# Mutating a nanobody against a GCN5 N-acetyltransferase

Our target is the N-acetyltransferase GCN5 from Actinomycetes: MASFAETGSPCNKVAGLGFGGVPTESELGEIEQAFAAFDAPTQIELAHVADPAIGTLLTGRGYRLESFENVLGLALDDRHQRVAPPGIEIRPSGDDEFETWLEIMADAVARPDTQGVPWHEEFPREVYLNAERDFATAGVTRYAALRNGVLAGGAGLRVADGIAQFAGAATTPAHRRQGIQSALLSARLADAAATGCDVAVITTQPGSKSQQNAQRRGFDLLYARAILVKQP

Our starting binder is a nanobody, numbered sequentially along its chain: QVQLVESGGGVVQPGRSLRLSCAASGFTFGSLAMGWYRQAPGKQRELVASIRLGDGSINYADSVKGRFTISRDNSKNTMYLQMNSLKPEDTAVYYCAKLSLLFDGRDIYWGQGTQVTVSS

The two are predicted to dock like this:
């Protein structure tokens, strides 16, 4: 759960709550004092699978539930196979095509499949380009999707500690609804399983289109986490 | 869900300054950037300024360059927009936004907005 910008900030402690046991009243008071020193509400992320005593403690201290996030997972086994429609090729994306791959991904991600929605509440293109550059330096493996020999999309996969984390997949508008997203997913699942990962994970907003798409593809809710806020 | 809460709007005279704040909660994997958008009456929402969460890279709309400054305080999960030399055409509802990548695309999360009115 990466919700903080600095190592050692008070927010880092709050992000781990619920996986390291029940905090004391004193520890929680220290967290609240740290947020108050910044004139900010105290925000806590609490996994629903955490000890129920934590929730009782928080509600008794005046925290209000503000939102939820879902962590979805798919158990990996040796049955995952690469599956692609005719004309679709999924392969590793090497450094020699990196700049072209970046442009395709930035273009595809910036133009979601919203069908007839006018304009255009988009962030600058450099935000998308730089994110993919950062993923490359963070060990995210790149995939290229080709349709009839033309680079049409791509995806990322990060493997750590037996967990396959999906960095996202995108298909350019001209190549959508041809099975590329499913092909990218199947290739990444197969590769993750072959490397010995136990689970693939994604984080979504509850009830979002992204969650629905993930569930359609076999991901199940592993746990939810609550965002609880106490005003100063 | 991601929640973004704006504050700092108001009514000011031309040439004056305002500072908007956006308190963010509910972070997800794939958060890339935050920004300020505005929507004047009868117009479409437009990007005013953005800041990339990874390296702090900043972008401004041409209409506000040199007058507005975006910044963030990572320890408070707060983004700011310092608006100097305000003009009547800056009158709008200002929205905080956050861009996240999804496993199959992207999403933009919005605050409820804060009104800025620049009039004599």

Every structure and binding effect here comes from computational prediction rather than laboratory measurement.

## Met34 to Leu

With Met34 changed to Leu, the binder is expected to bind more avidly than the starting design, our first incumbent. Either side chain at this CDR1 position only grazes the target's Phe123, but elsewhere binder Ser25 now rests against target Glu66, and binder Arg72 against target Gly8. Position 34 usually faces a nanobody's core, so leucine may act indirectly, by shifting the loops. We carry it forward.

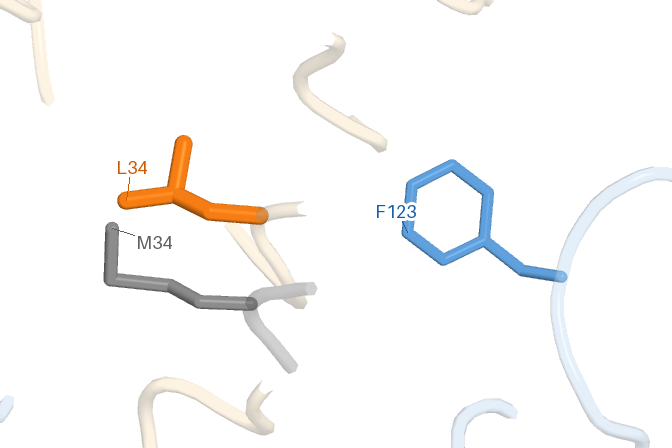
Met34 to Leu, with the old side chain in gray, the new one in orange and the target's Phe123 in blue. Throughout, dashed lines are the polar contacts of just the one model drawn; a bond that most other predictions lack is treated as absent in the text.

## Ser50 to Lys and Phe103 to Met

For the variant combining Ser50 to Lys with Phe103 to Met, predicted affinity is far lower than the incumbent's. In CDR2, Ser50 lies against target Phe123. In CDR3, Phe103 nestles among the target's Phe166, Ile202 and Ala214, with a backbone hydrogen bond to Ala169. The variant has no reliable placement, so we can only infer a cause: a long, charged lysine may suit its aromatic neighbor poorly, or methionine may fail to replace the ring's packing.

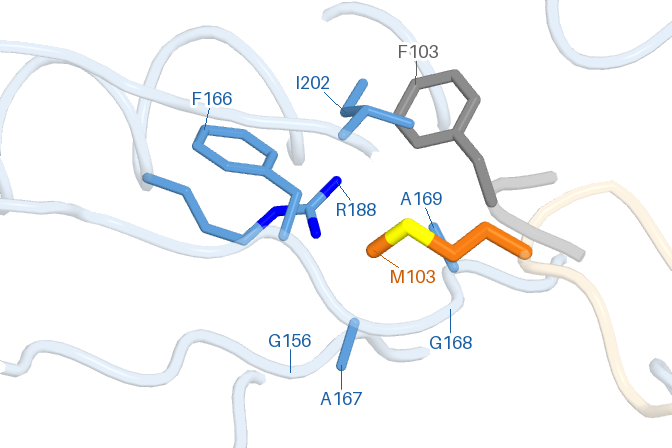
Phe103 to Met, laid onto the incumbent's pose near target Phe166, Ala169 and Ile202.

## Ala33 to Gly

Under the mutation Ala33 to Gly, predicted binding is severely impaired. This CDR1 alanine meets the target's Phe123 and Val127, and with glycine no convincing complex emerges. Removing a methyl group takes away nonpolar surface and frees the backbone, and either could matter here.

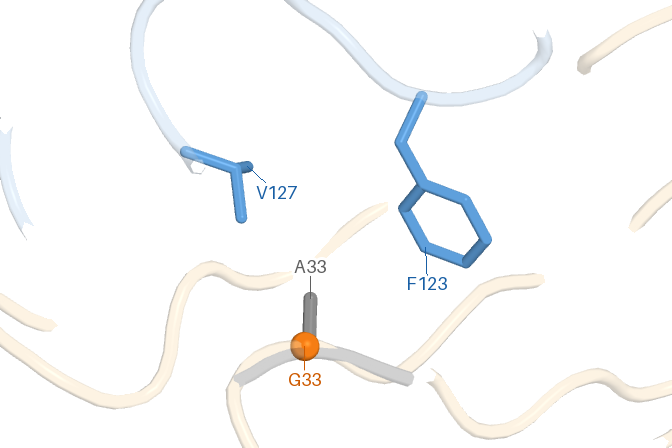
Ala33 to Gly, overlaid on the incumbent's pose beside target Phe123 and Val127.

## Arg52 to Ser

Applied to the incumbent, Arg52 to Ser is predicted to strongly disfavor binding. The arginine reaches from CDR2 to a target helix, lying along Asn130 and forming a salt bridge with Asp134. With serine, the binder's position becomes uncertain, plausibly because a short, neutral side chain offers neither the reach nor the charge.

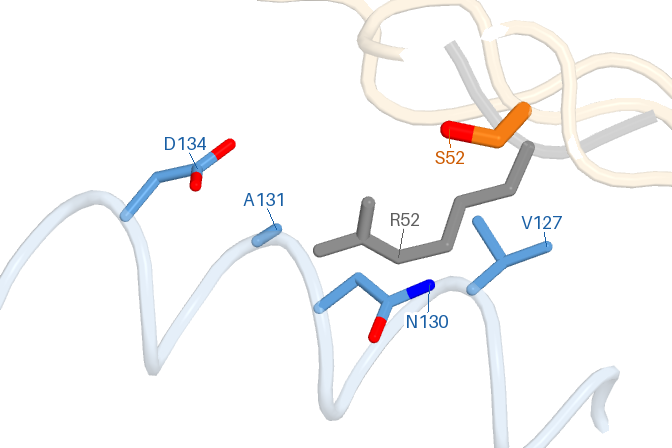
Arg52 to Ser, with target Val127, Asn130, Ala131 and Asp134.

## Ala33 to Leu and Lys98 to Val

The binder with Ala33 to Leu and Lys98 to Val is expected to bind far less avidly than the incumbent. Ala33 fits against target Phe123 and Val127, while Lys98, in CDR3, has no consistent partner on the target. We get no dependable new contacts. Leucine may be too large, though valine could also disturb the base of CDR3.

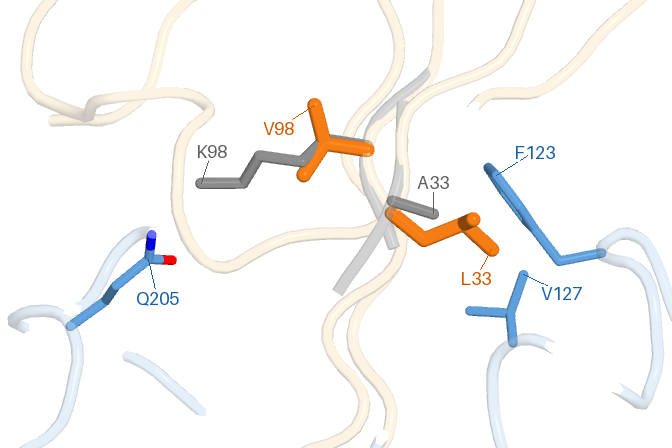
Ala33 to Leu and Lys98 to Val, placed on the incumbent's pose with target Phe123, Val127 and Gln205.

## Leu99 to Trp and Ile108 to Tyr

Pair Leu99 to Trp with Ile108 to Tyr, and computed affinity falls far below the incumbent's. Both original CDR3 residues lean on the target's Phe123, and Leu99 also meets target Tyr128. The variant finds no clear binding mode. Larger rings may crowd a patch that aliphatic side chains already fill, but we cannot separate the two mutations.

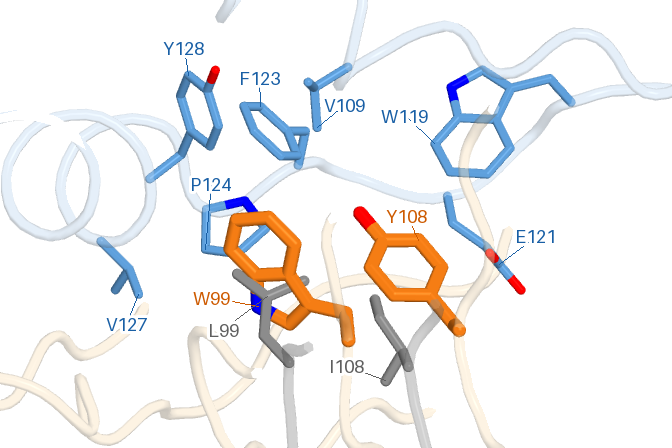
Leu99 to Trp and Ile108 to Tyr, near target Phe123, Pro124 and Tyr128.

## Arg52 to Leu

With Arg52 changed to Leu, modelled binding is greatly weakened. The salt bridge to target Asp134 is no longer possible, and the complex is too uncertain to show whether leucine reaches target Asn130. Since serine also fares badly, we can infer that arginine's charge, its length or both are important.

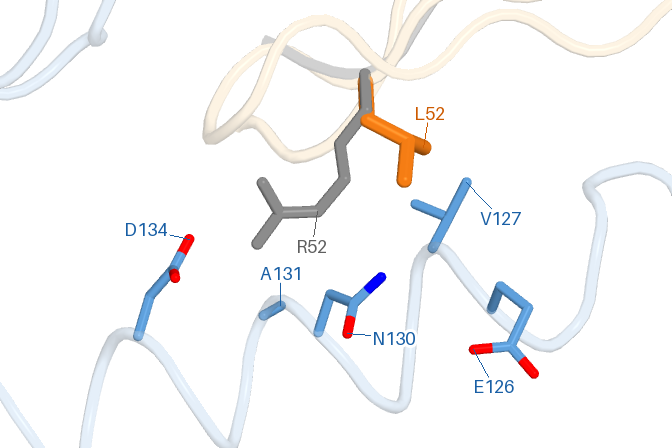
Arg52 to Leu, superimposed on the incumbent's pose near target Asn130 and Asp134.

## Leu99 to Trp and Asp104 to Tyr

Introducing Leu99 to Trp together with Asp104 to Tyr heavily disfavors predicted binding. In the incumbent's CDR3, Leu99 touches target Phe123 and Tyr128, while Asp104 hydrogen-bonds to target Asn213. The variant cannot be placed with confidence. Tryptophan at 99 is now common to two poor variants, which makes it a suspect, but replacing a small polar partner of Asn213 could be costly too.

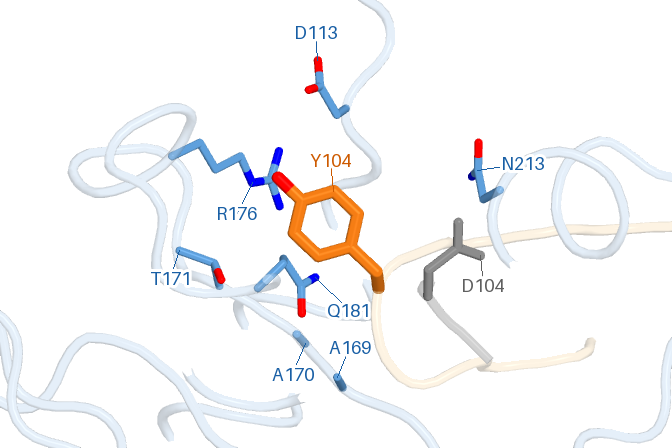
Asp104 to Tyr, laid onto the incumbent's pose near target Ala169, Arg176 and Asn213.

## Phe27 to Ser and Arg52 to Ser

A binder carrying Phe27 to Ser and Arg52 to Ser is predicted to hold the target much less tightly than the incumbent does. Phe27, in CDR1, only brushes target Pro10 and Gln43, whereas Arg52 supplies the salt bridge to target Asp134. No trustworthy complex results. Arg52 to Ser does this on its own, so we learn little about position 27.

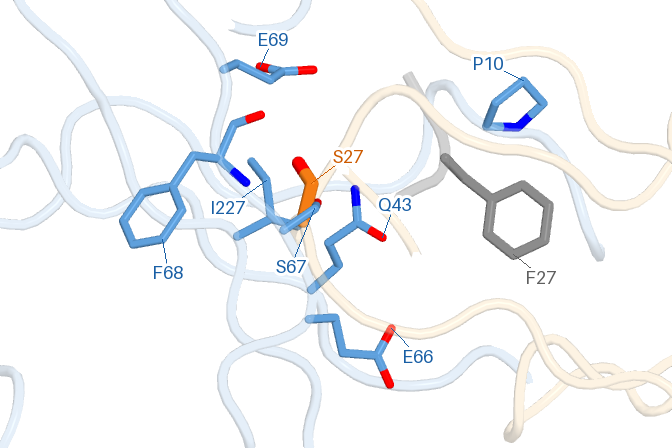
Phe27 to Ser, overlaid on the incumbent's pose near target Pro10, Gln43 and Glu66.

## Leu34 to Glu and Leu53 to Ser

Under Leu34 to Glu and Leu53 to Ser, computed binding is badly impaired. Leu34 hardly reaches target Phe123, and Leu53, in CDR2, rests on target Pro10. The new arrangement is unresolved. Glutamate may bury a charge in the nanobody's core, and serine gives up a hydrophobic surface, so either is a plausible cause.

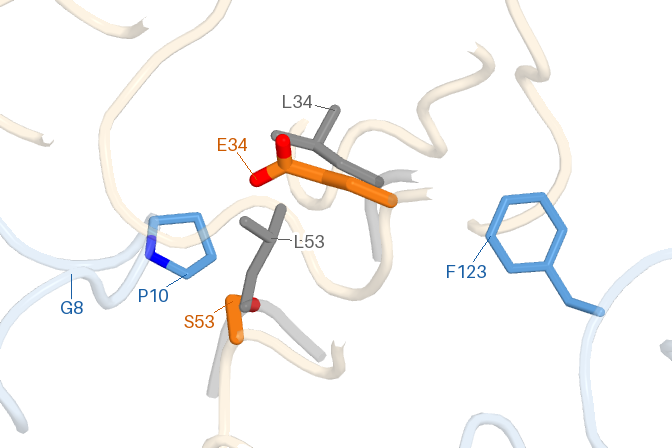
Leu34 to Glu and Leu53 to Ser, placed on the incumbent's pose with target Gly8, Pro10 and Phe123.

## Leu32 to His

Made in the incumbent, Leu32 to His is predicted to work strongly against binding. This CDR1 leucine sits against Ala131 on the target's helix, and histidine leaves the binder without a well-defined position. The likely reason is that a flat, polar ring makes a poor partner for this nonpolar surface.

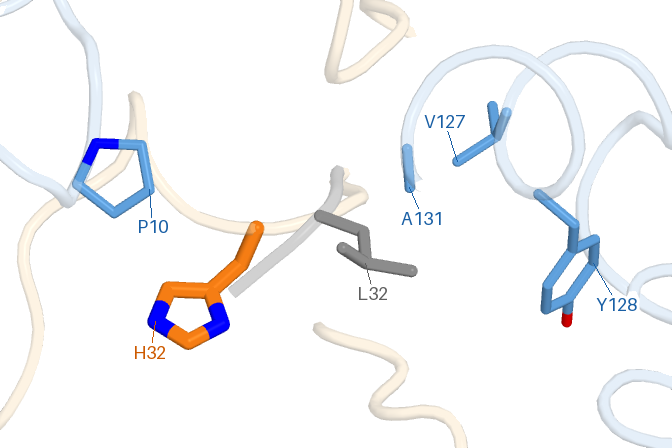
Leu32 to His, superimposed on the incumbent's pose near target Val127, Tyr128 and Ala131.

## Gly26 to Leu and Gly54 to His

With Gly26 to Leu and Gly54 to His, the binder is expected to bind far more weakly than the incumbent. Gly26, in CDR1, skims target Glu66 and Ser67, and Gly54, in CDR2, skims target Glu6 and Asp134. Such faint contacts do not explain why the variant has no credible fit. Perhaps one loop needs glycine's flexibility or lacks room for the replacement.

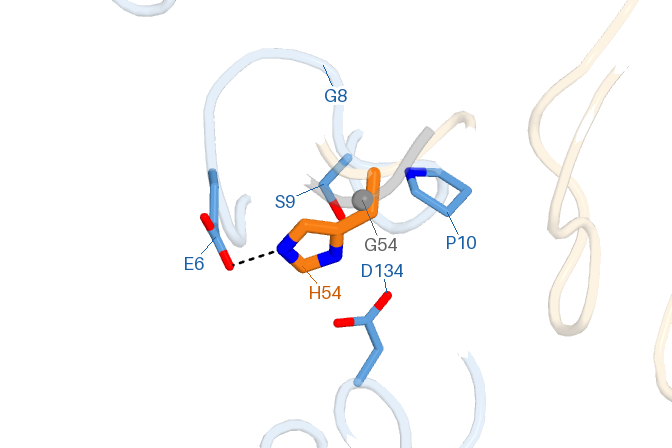
Gly54 to His, near target Glu6, Pro10 and Asp134.

## Gly26 to Thr and Phe27 to Gln

For the variant with Gly26 to Thr and Phe27 to Gln, predicted affinity is higher than the incumbent's. Position 26 remains peripheral, just brushing target Glu66. But where Phe27 scarcely engages the target, Gln27 lies against target Gly8 and makes a backbone hydrogen bond to target Gln43.

Nearby, binder Ser25 gains a hydrogen bond to target Glu66. Binder Phe29 trades target Phe135 for Thr203 and adds a backbone hydrogen bond to target Glu69, while binder Ala33 and Tyr37 lose their packing with target Phe123. CDR1 seems to resettle along these polar target strands, although neither mutation can take sole credit. We keep both, alongside Leu34.

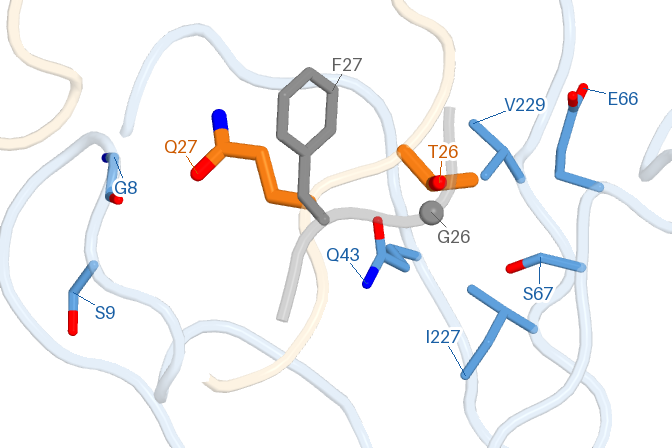
Gly26 to Thr and Phe27 to Gln, near target Gly8, Gln43 and Glu66.

## Ala33 to Tyr and Leu53 to Thr

Under Ala33 to Tyr and Leu53 to Thr, predicted binding is sharply reduced relative to the new incumbent. Ala33 now contacts target Val127, while Leu53 only grazes target Thr7 and Gly8. The variant yields no reliable geometry. Taken with glycine and leucine, tyrosine suggests that position 33 prefers alanine's size, though only glycine is tested alone.

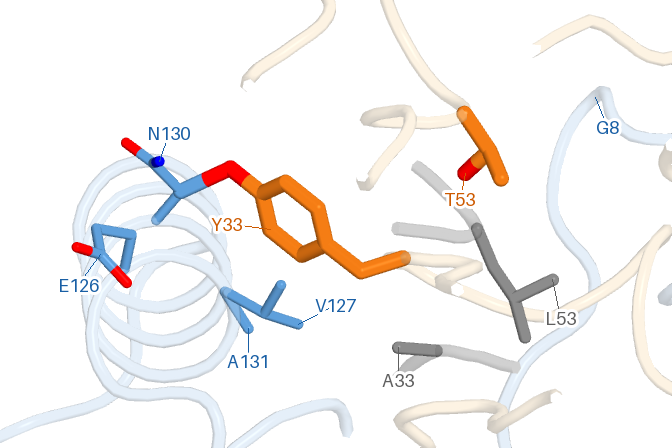
Ala33 to Tyr and Leu53 to Thr, near target Gly8, Val127 and Asn130.

## Leu102 to Arg and Tyr109 to Gln

Applied to the incumbent, Leu102 to Arg with Tyr109 to Gln disfavors modelled binding, though less drastically than the other setbacks. In CDR3, Leu102 fits against target Ser210, and Tyr109 against target Gln205. Afterwards, arginine only skims the target's Gly168 and Ser210, and glutamine scarcely reaches Gln205.

Binder Ser25 also lets go of target Glu66, and binder Phe29 loses its hydrogen bond to target Glu69. New packing, from binder Val2 to target Ser67 and from binder Ala33 and Tyr37 to target Phe123, apparently does not compensate.

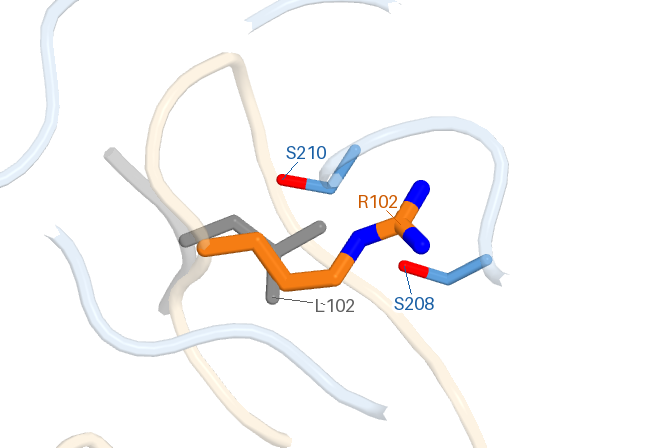
Leu102 to Arg, with target Ser208 and Ser210.

## Leu99 to Tyr and Phe103 to Met

The binder with Leu99 to Tyr and Phe103 to Met is expected to bind much less avidly than the incumbent. Leu99 lies against target Phe123 and Pro124, while Phe103 sits among target Ile202, Ser210, Asn213 and Ala214. The variant's contacts cannot be assigned with confidence. Crowding at 99 and a missing ring at 103 both fit earlier results, but neither change is tested by itself.

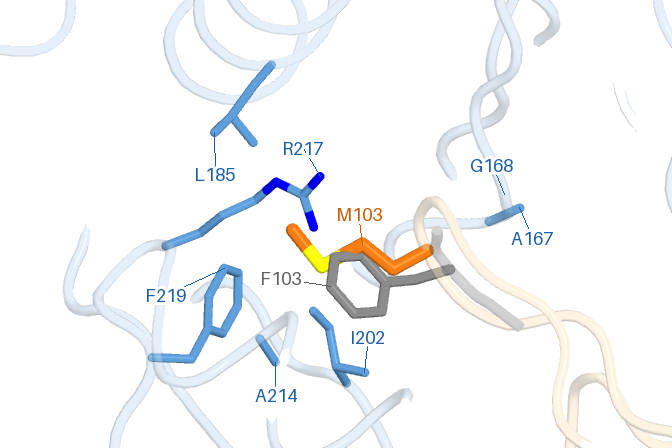
Phe103 to Met, near target Ile202, Ala214 and Arg217.

## Met34 to Leu, Gly26 to Thr and Phe27 to Gln together

Our best design carries these three CDR1 mutations. It is predicted to bind far better than the starting nanobody, with moderate confidence in the modelled interface.

Here is its sequence: QVQLVESGGGVVQPGRSLRLSCAASTQTFGSLALGWYRQAPGKQRELVASIRLGDGSINYADSVKGRFTISRDNSKNTMYLQMNSLKPEDTAVYYCAKLSLLFDGRDIYWGQGTQVTVSS

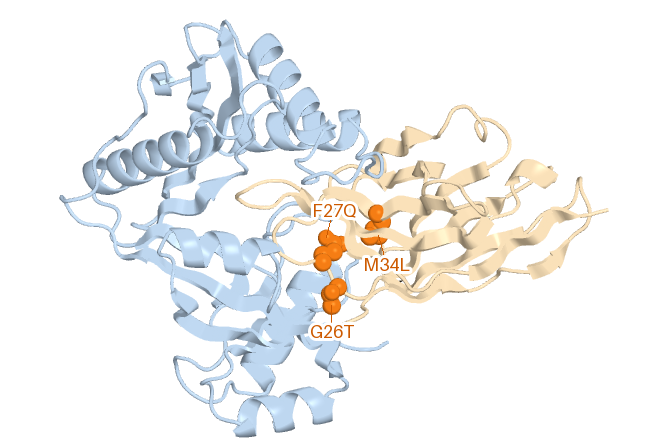
The final complex, with the target in pale blue, the binder in pale orange and the mutated side chains as orange spheres.

So what does this target want? Around its Phe123 and the neighboring helix, the predictions favor compact, nonpolar binder residues: Leu32, Ala33, Leu99 and Ile108. They also favor a long, positive side chain at binder position 52, facing target Asp134. The evidence is most direct at 32, 33 and 52, where we have single mutations.

In CDR3, they favor keeping the ring of Phe103 near target Ile202, the hydrogen bonding of Asp104 to target Asn213, and the packing of Leu102 and Tyr109, although that evidence comes from paired mutations. The binder's framework adds contacts that remain untested, including a salt bridge from Arg45 to target Glu121.

The predicted gains come from positions that start with little target contact: leucine at 34, and the polar pair Thr26 and Gln27. The predictions argue against shrinking Ala33, putting histidine at 32 or removing Arg52, and, more tentatively, against adding bulk at 33 or 99. They favor a binder that preserves its snug hydrophobic contacts and its salt bridge to target Asp134, while CDR1 adds hydrogen bonds along the target's strands.